Student: The target is a bacterial MoaF-like domain-containing protein.

Target sequence: MCAKAFTGEIPWEVAQLYPFVGRKAKADFGDFAFGLDFKTNREMTFTDLTGAFGELSDTVSYTAVAIRPGVFMAYWLEPNSTRSNVTHVQDIAGGTVYTNIAATDGAFTNLKGKLSLMN

Starting minibinder: MTQEEKIKFADELAEEVIEDLKDEITPEQRRILENFKGFLAETDFDKPDMIKVYKQFAEFIKNL

Here is the predicted structure of the unmutated complex.
């Protein structure tokens, strides 16, 4: 309800509003995990929860698009840290996240993890 | 779909999308798009979902 003003010009036309806005999610890949604080419909701060990356954190401008009900694609550039392009495909009901990271050195990383709410 | 069928479909999808964008993207953007098809093959998505994801990714990369 409260987030529909942030979804663009025609909120009824596209799939459901992105459900993580104003919420914190956890992306857990087993050996490491990130907290994802979706502060607004365009701003998210991630934080290394495990210390595997030296408590890496960045605040990014993200875009989230509905693929279908309950499945979203969220993507961003990490401008103040890795400068990587990161893409999530999030099956929220299934609790699964698929992550593609395209690094500046030409490396690609694909991850599959568990996605859950922290708050 | 079998894994082999997913790989073949992802290859065909990427080829079509990259051809449509060839005059609008840099060689680096093309390389990123070519490599993303492997990511699609690792998901549990069906063909419509793979098409949507790849095309949305292509828009993201084109506008970097």
């Amino acid at each position: 309800m409260c987030a529909k003003a942030f979804t663009g010009e025609i909120p009824w036309e596209v799939a459901q509003l992105y459900p993580f806005v104003g919420r914190k999610a956890k992306a857990d890949f087993g050996d490491f995990a990130f907290g994802l604080d979706f502060k607004t419909n365009r701003e998210m701060t991630f934080t290394d929860l495990t210390g595997a990356f030296g408590e890496l954190s960045d605040t990014v401008s993200y875009t989230a698009v509905a693929i279908r009900p309950g499945v979203f694609m969220a993507y961003w550039l990490e401008p103040n840290s890795t400068r990587s392009n990161v893409t999530h495909v999030q099956d929220i009901a299934g609790g699964t996240v698929y992550t593609n990271i395209a690094a500046t050195d030409g490396a690609f990383t694909n991850l599959k993890g568990k996605l859950s709410l922290m708050n | 779909m079998t894994q082999e069928e997913k790989i073949k479909f992802a290859d065909e999808l990427a080829e079509e999308v990259i051809e449509d964008l060839k005059d609008e993207i840099t060689p680096e953007q093309r390389r990123i798009l070519e490599n993303f098809k492997g990511f699609l093959a690792e998901t549990d998505f069906d063909k419509p979902d793979m098409i949507k994801v790849y095309k949305q990714f292509a828009e993201f990369i084109k506008n970097l």

All structures and outcomes here are computed predictions, not measurements.

The first step is p.Asn35Val, in the binder's helix 2. What happens?

Tutor: Asn35 rests against target Phe108. The mutation is expected to hurt, so the starting design remains the parent, the best so far. The model cannot place this variant reliably, leaving the cause open.

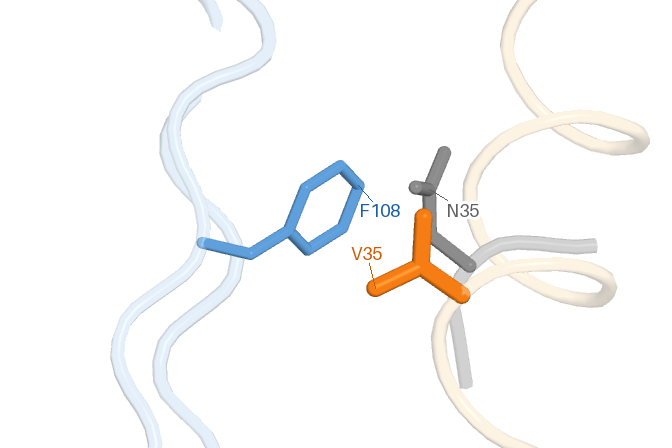
p.Asn35Val beside target Phe108, with the old side chain gray, the new one orange and the target blue. Each close-up shows one of several predicted models, with close polar atoms joined by dashes; the discussion ignores those that don't recur across predictions.

Student: What about p.Phe57Tyr, in helix 3?

Tutor: Phe57 touches target Met73 and Thr87. Predicted binding is much stronger, and this becomes the parent. Tyr57 keeps only Met73, while binder Val53 gains target Met73 and binder Phe60 gains target Trp76. Perhaps the added hydroxyl changes how the helix settles.

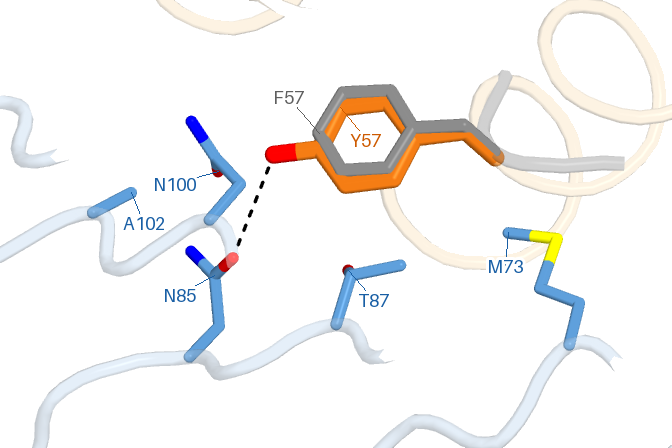
p.Phe57Tyr near target Met73, Thr87 and Asn100.

Student: And p.Asp44Phe, in the loop?

Tutor: Asp44 hydrogen-bonds to target Tyr98. Predicted binding is about the same, so Asp stays. The ring reaches target Arg68, Val71, Asp91 and Tyr98, but losing the hydrogen bond, and binder Phe45's contact with Val71, may offset that.

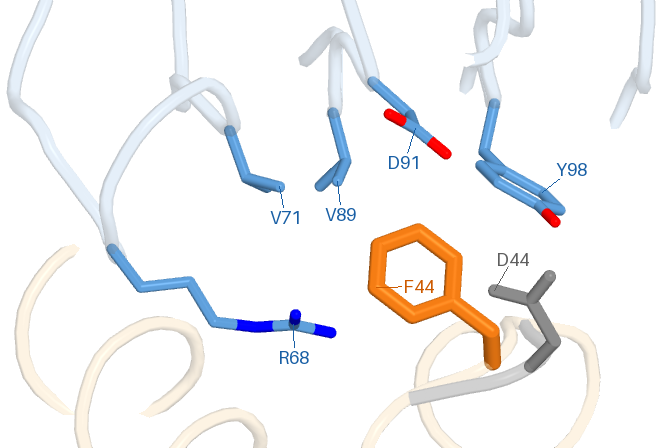
p.Asp44Phe among target Arg68, Val71, Asp91 and Tyr98.

Student: How does p.Phe36Leu fare?

Tutor: Phe36, in helix 2, lies against target Thr87 and Asn100. The variant is a far poorer predicted binder and is dropped. It has no dependable modelled position, but leucine may be too small to replace the ring.

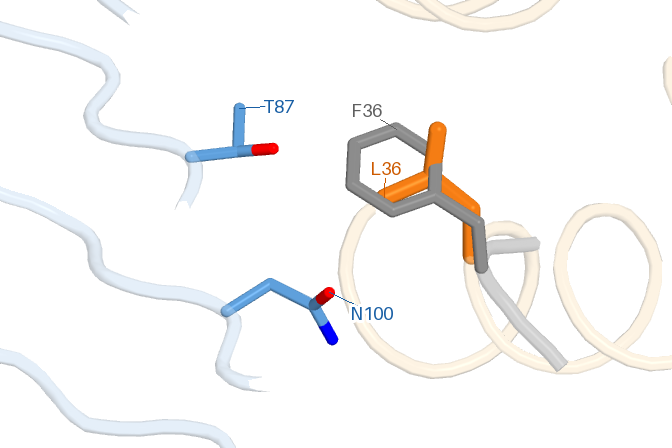
p.Phe36Leu beside target Thr87 and Asn100.

Student: And p.Phe36Asn?

Tutor: This replaces the same ring over target Thr87 and Asn100. Binding is much less likely, by the model, so Phe36 stays. Again no reliable complex emerges. With both a nonpolar and a polar substitute falling short, the ring's size and shape probably matter.

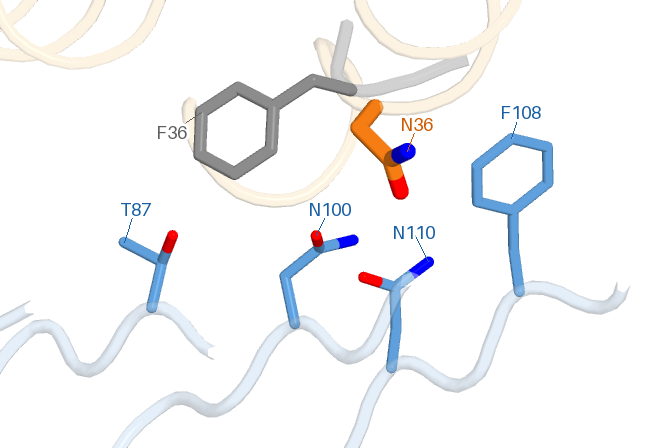
p.Phe36Asn with target Thr87, Asn100, Phe108 and Asn110.

Student: What does p.Gln56Ile do in helix 3?

Tutor: Gln56 contacts target Val65, Met73 and Tyr75, hydrogen-bonding to the last. The mutation is expected to help and is kept. Ile56 touches all three without that bond, and binder Lys52 gains a salt bridge to target Glu13. Isoleucine may fit this largely nonpolar patch more snugly.

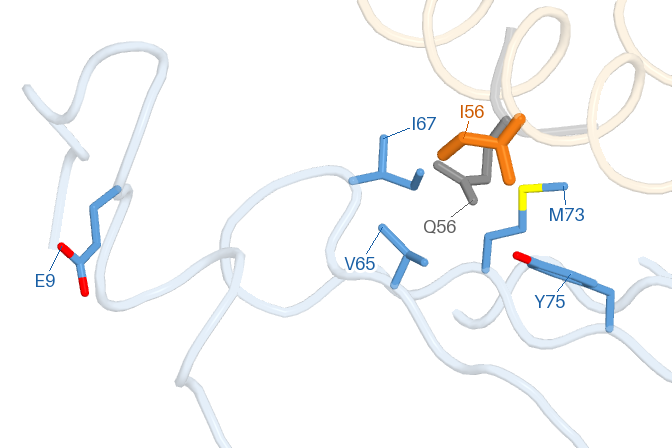
p.Gln56Ile against target Val65, Met73 and Tyr75.

Student: The next step pairs p.Asp44Ile with p.Tyr57Ser. What follows?

Tutor: In the parent, Asp44 bonds to target Tyr98 and Tyr57 leans on target Met73. Predicted binding is weaker, and neither mutation is kept. Ile44 touches target Asp91 and Tyr98, Ser57 only grazes Met73, and binder Lys52 loses its salt bridge. Removing the ring could be responsible, but the two effects cannot be separated.

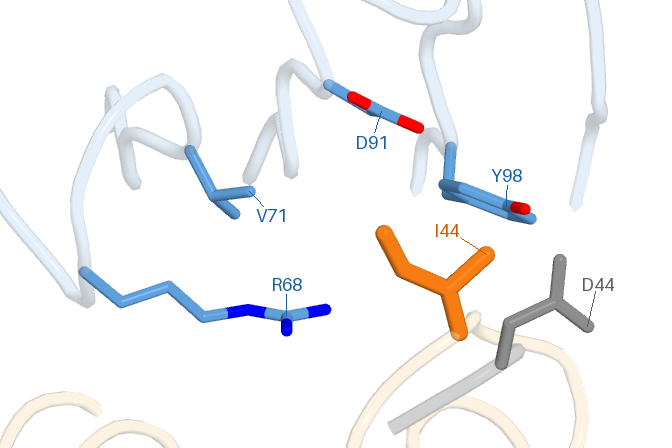
p.Asp44Ile near target Asp91 and Tyr98.

Student: What about p.Glu42Phe, in helix 2?

Tutor: Glu42 touches and hydrogen-bonds to target Asn110. The variant is a better predicted binder and becomes the parent. Phe42 spreads across target Tyr98, Asn110, Leu111 and Lys112. That broader packing seems to outweigh losing the hydrogen bond and binder Lys52's bridge to target Glu13.

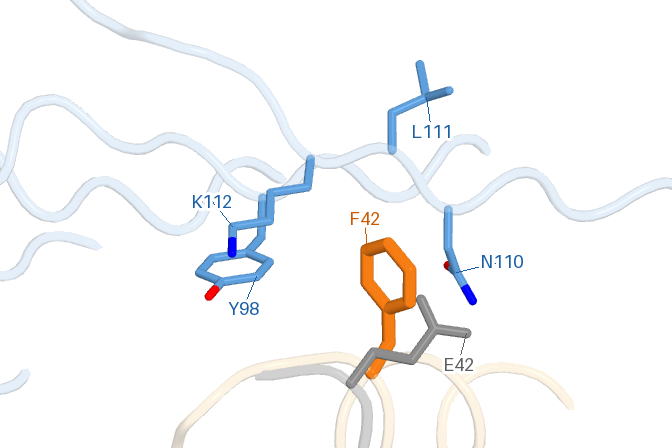
p.Glu42Phe with target Tyr98, Asn110, Leu111 and Lys112.

Student: And then p.Phe42Gln?

Tutor: Phe42 covers those four target residues, and replacing it is expected to hurt, so it stays. Gln42 reaches only target Asn110, and binder Phe60 and Leu64 lose target Leu77. This supports the idea that position 42 benefits from a broad ring.

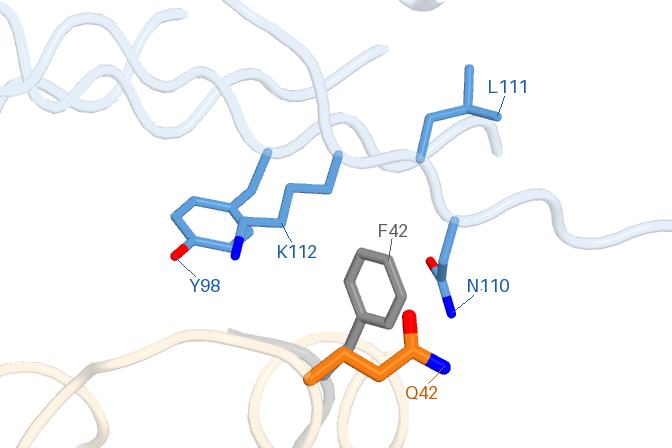
p.Phe42Gln with target Tyr98, Asn110, Leu111 and Lys112.

Student: How about p.Ile56Glu?

Tutor: Ile56 sits on target Val65, Met73 and Tyr75. Predicted binding hardly moves, and Ile stays. Glu56 keeps all three and hydrogen-bonds to Tyr75, though binder Phe60 and Leu64 lose target Leu77. A charge is apparently tolerated on a long side chain. The contacts don't explain why Glu matches Ile when Gln does not.

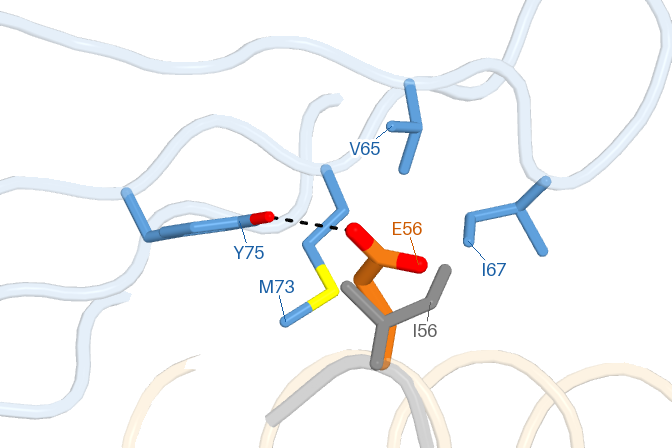
p.Ile56Glu against target Val65, Met73 and Tyr75.

Student: What comes of p.Tyr57Leu?

Tutor: Tyr57 contacts target Met73. Predicted binding is far weaker, so the parent stands. Leu57 touches target Met73 and Thr87, but binder Phe60 loses target Trp76 and Leu77. Tyrosine may therefore matter through how it positions the rest of helix 3.

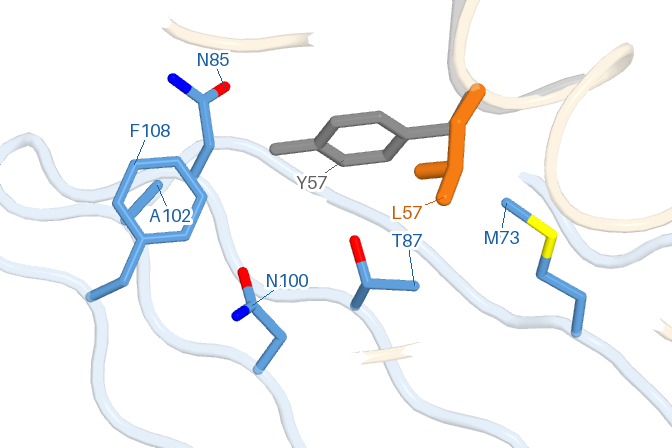
p.Tyr57Leu near target Met73, Asn85 and Thr87.

Student: And p.Phe39Leu, in helix 2?

Tutor: Phe39 nestles among target Val89, Tyr98, Thr99, Asn100 and Asn110. This is a poorer predicted binder and is set aside. Leu39 misses Val89, binder Phe42 loses target Lys112, and binder Asp44 loses its bond to Tyr98. Binder Tyr57 gains target Thr87 and a bond to Asn100, apparently too little to compensate.

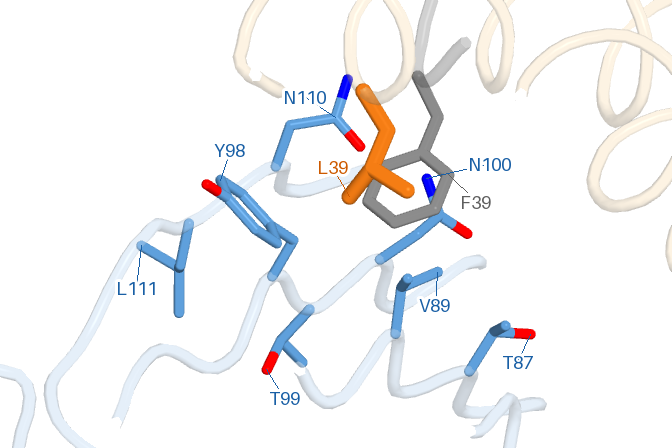
p.Phe39Leu among target Val89, Tyr98, Asn100 and Asn110.

Student: What does p.Thr43Asp do in the loop?

Tutor: Thr43 rests on target Tyr98. The prediction is essentially unchanged, and Thr stays. Asp43 makes the same contact, suggesting that either small polar side chain serves.

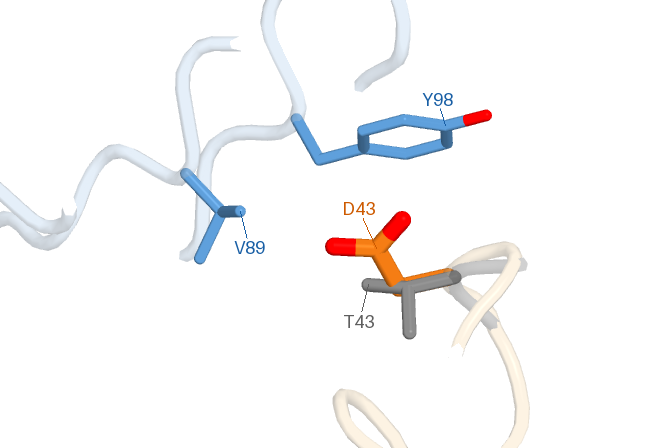
p.Thr43Asp beside target Val89 and Tyr98.

Student: And p.Ile56Asn?

Tutor: Ile56 spans target Val65, Met73 and Tyr75. By the model, the variant is less likely to bind, so Ile remains. Asn56 loses Tyr75, and binder Phe60 loses target Leu77. Gln, Glu and Ile all reach Tyr75, so a short polar side chain probably covers too little.

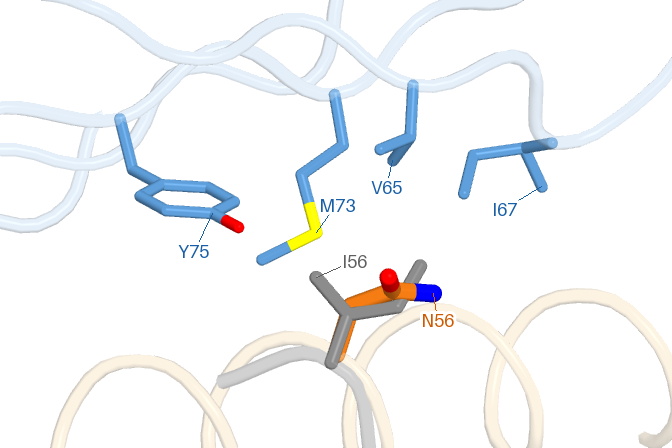
p.Ile56Asn near target Val65, Met73 and Tyr75.

Student: The next step combines p.Asn35Gln and p.Phe60Tyr. How does it fare?

Tutor: Asn35 touches target Phe108, while Phe60, in helix 3, touches target Tyr75, Trp76, Leu77 and Asn85. Predicted binding is stronger, and both mutations carry forward. Gln35 keeps Phe108 and hydrogen-bonds to target Asn100. Tyr60 keeps Tyr75 and Asn85, bonding to the latter, while binder Leu64 loses Leu77. Either new hydrogen bond could contribute, but neither is isolated.

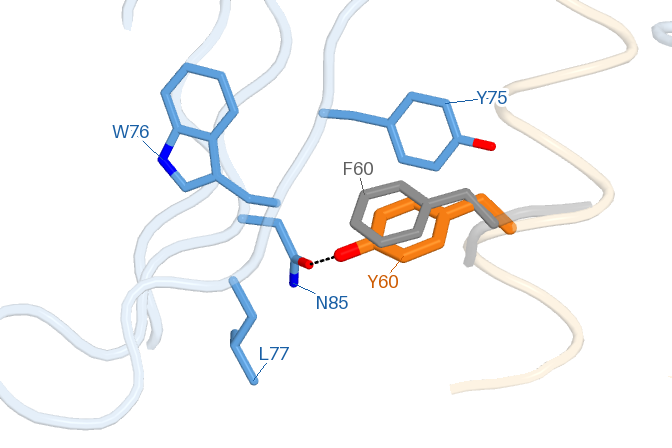
p.Phe60Tyr with target Tyr75, Trp76, Leu77 and Asn85.

Student: What does p.Phe39Leu do in this parent?

Tutor: Phe39 still meets target Val89, Tyr98, Thr99, Asn100 and Asn110. The mutation is expected to hurt badly and is dropped. Leu39 loses both Val89 and Thr99, and binder Asp44 stops packing against Tyr98. Binder Arg31, Val53 and Tyr57 gain contacts with target Gly106, Val89 and Thr87 respectively, yet these seemingly cannot replace the ring's reach.

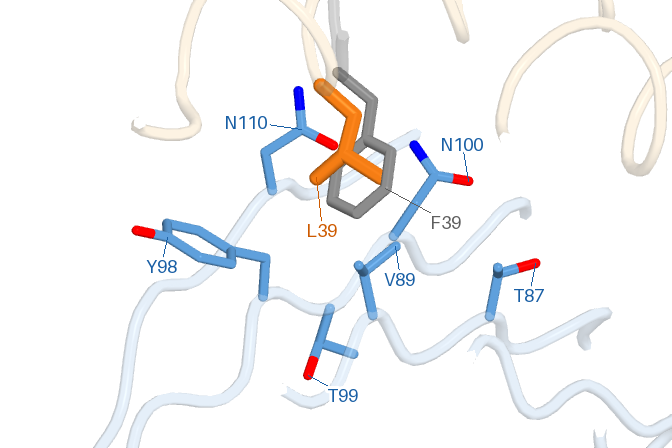
p.Phe39Leu among target Val89, Tyr98, Thr99 and Asn100.

Student: What about p.Phe45Leu, in the loop?

Tutor: Phe45 lies on target Val71 and Val89. The model rates the variant more likely to bind, making it the parent. Leu45 keeps only Val89, and binder Asp44 now sits near the like-charged target Asp91. These contacts don't explain the gain.

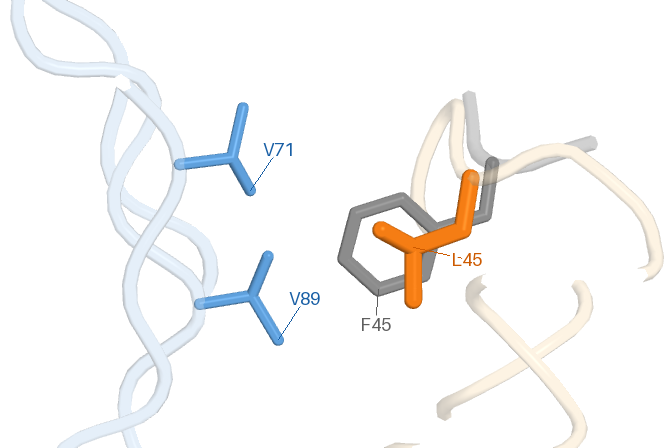
p.Phe45Leu beside target Val71 and Val89.

Student: And p.Asp44Phe in this parent?

Tutor: Asp44 touches and hydrogen-bonds to target Tyr98, close to target Asp91. Predicted binding stays about level, so Asp is retained. Phe44 contacts target Val71, Val89, Asp91 and Tyr98, while binder Tyr60 loses its packing against target Asn85. Added packing and relief from repulsion may simply balance the losses.

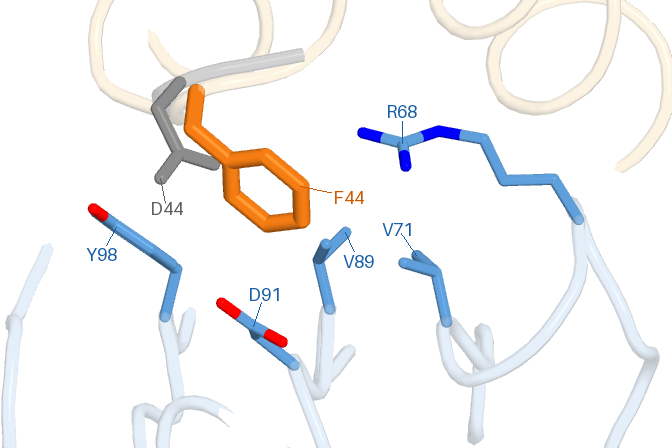
p.Asp44Phe among target Val71, Val89, Asp91 and Tyr98.

Student: Which design ranks highest overall?

Tutor: The one carrying p.Asn35Gln, p.Glu42Phe, p.Phe45Leu, p.Gln56Ile, p.Phe57Tyr and p.Phe60Tyr. It is a far better predicted binder than the start.

Its sequence: MTQEEKIKFADELAEEVIEDLKDEITPEQRRILEQFKGFLAFTDLDKPDMIKVYKIYAEYIKNL

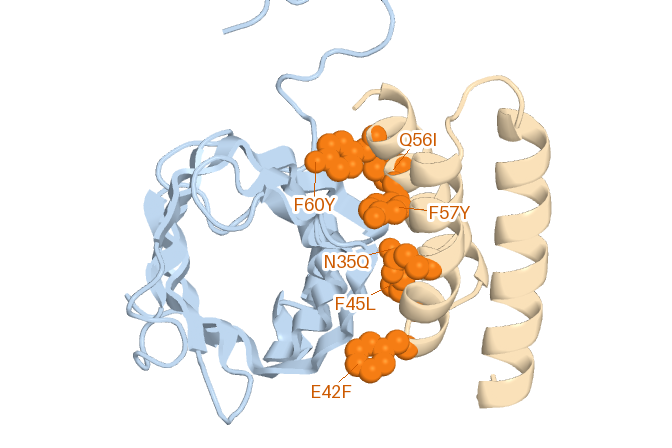
The final complex, with the target pale blue, the binder pale orange and side chains that differ from the start as orange spheres.

Student: So what does this target want from a binder?

Tutor: The predictions favor aromatic rings laid across the target's strands. On binder helix 2, that means Phe36 over target Thr87 and Asn100, Phe39 reaching from target Val89 to Asn110, and Phe42 covering target Tyr98 and Asn110 through Lys112.

On helix 3, they favor Tyr57 against target Met73, and a residue at 56 that spans target Val65, Met73 and Tyr75, with Ile and Glu about equal. Binder Gln35 and Tyr60 are favored as a pair, hydrogen-bonding to target Asn100 and Asn85. Binder Asp49 forms a salt bridge with target Arg68, though no step tests its worth.

The binder's loop is more forgiving: Leu is preferred to Phe at 45, while Asp at 43 or Phe at 44 changes little. The predictions argue against shrinking the rings at binder positions 36, 39, 42 and 57, and against Val at 35 or Asn at 56.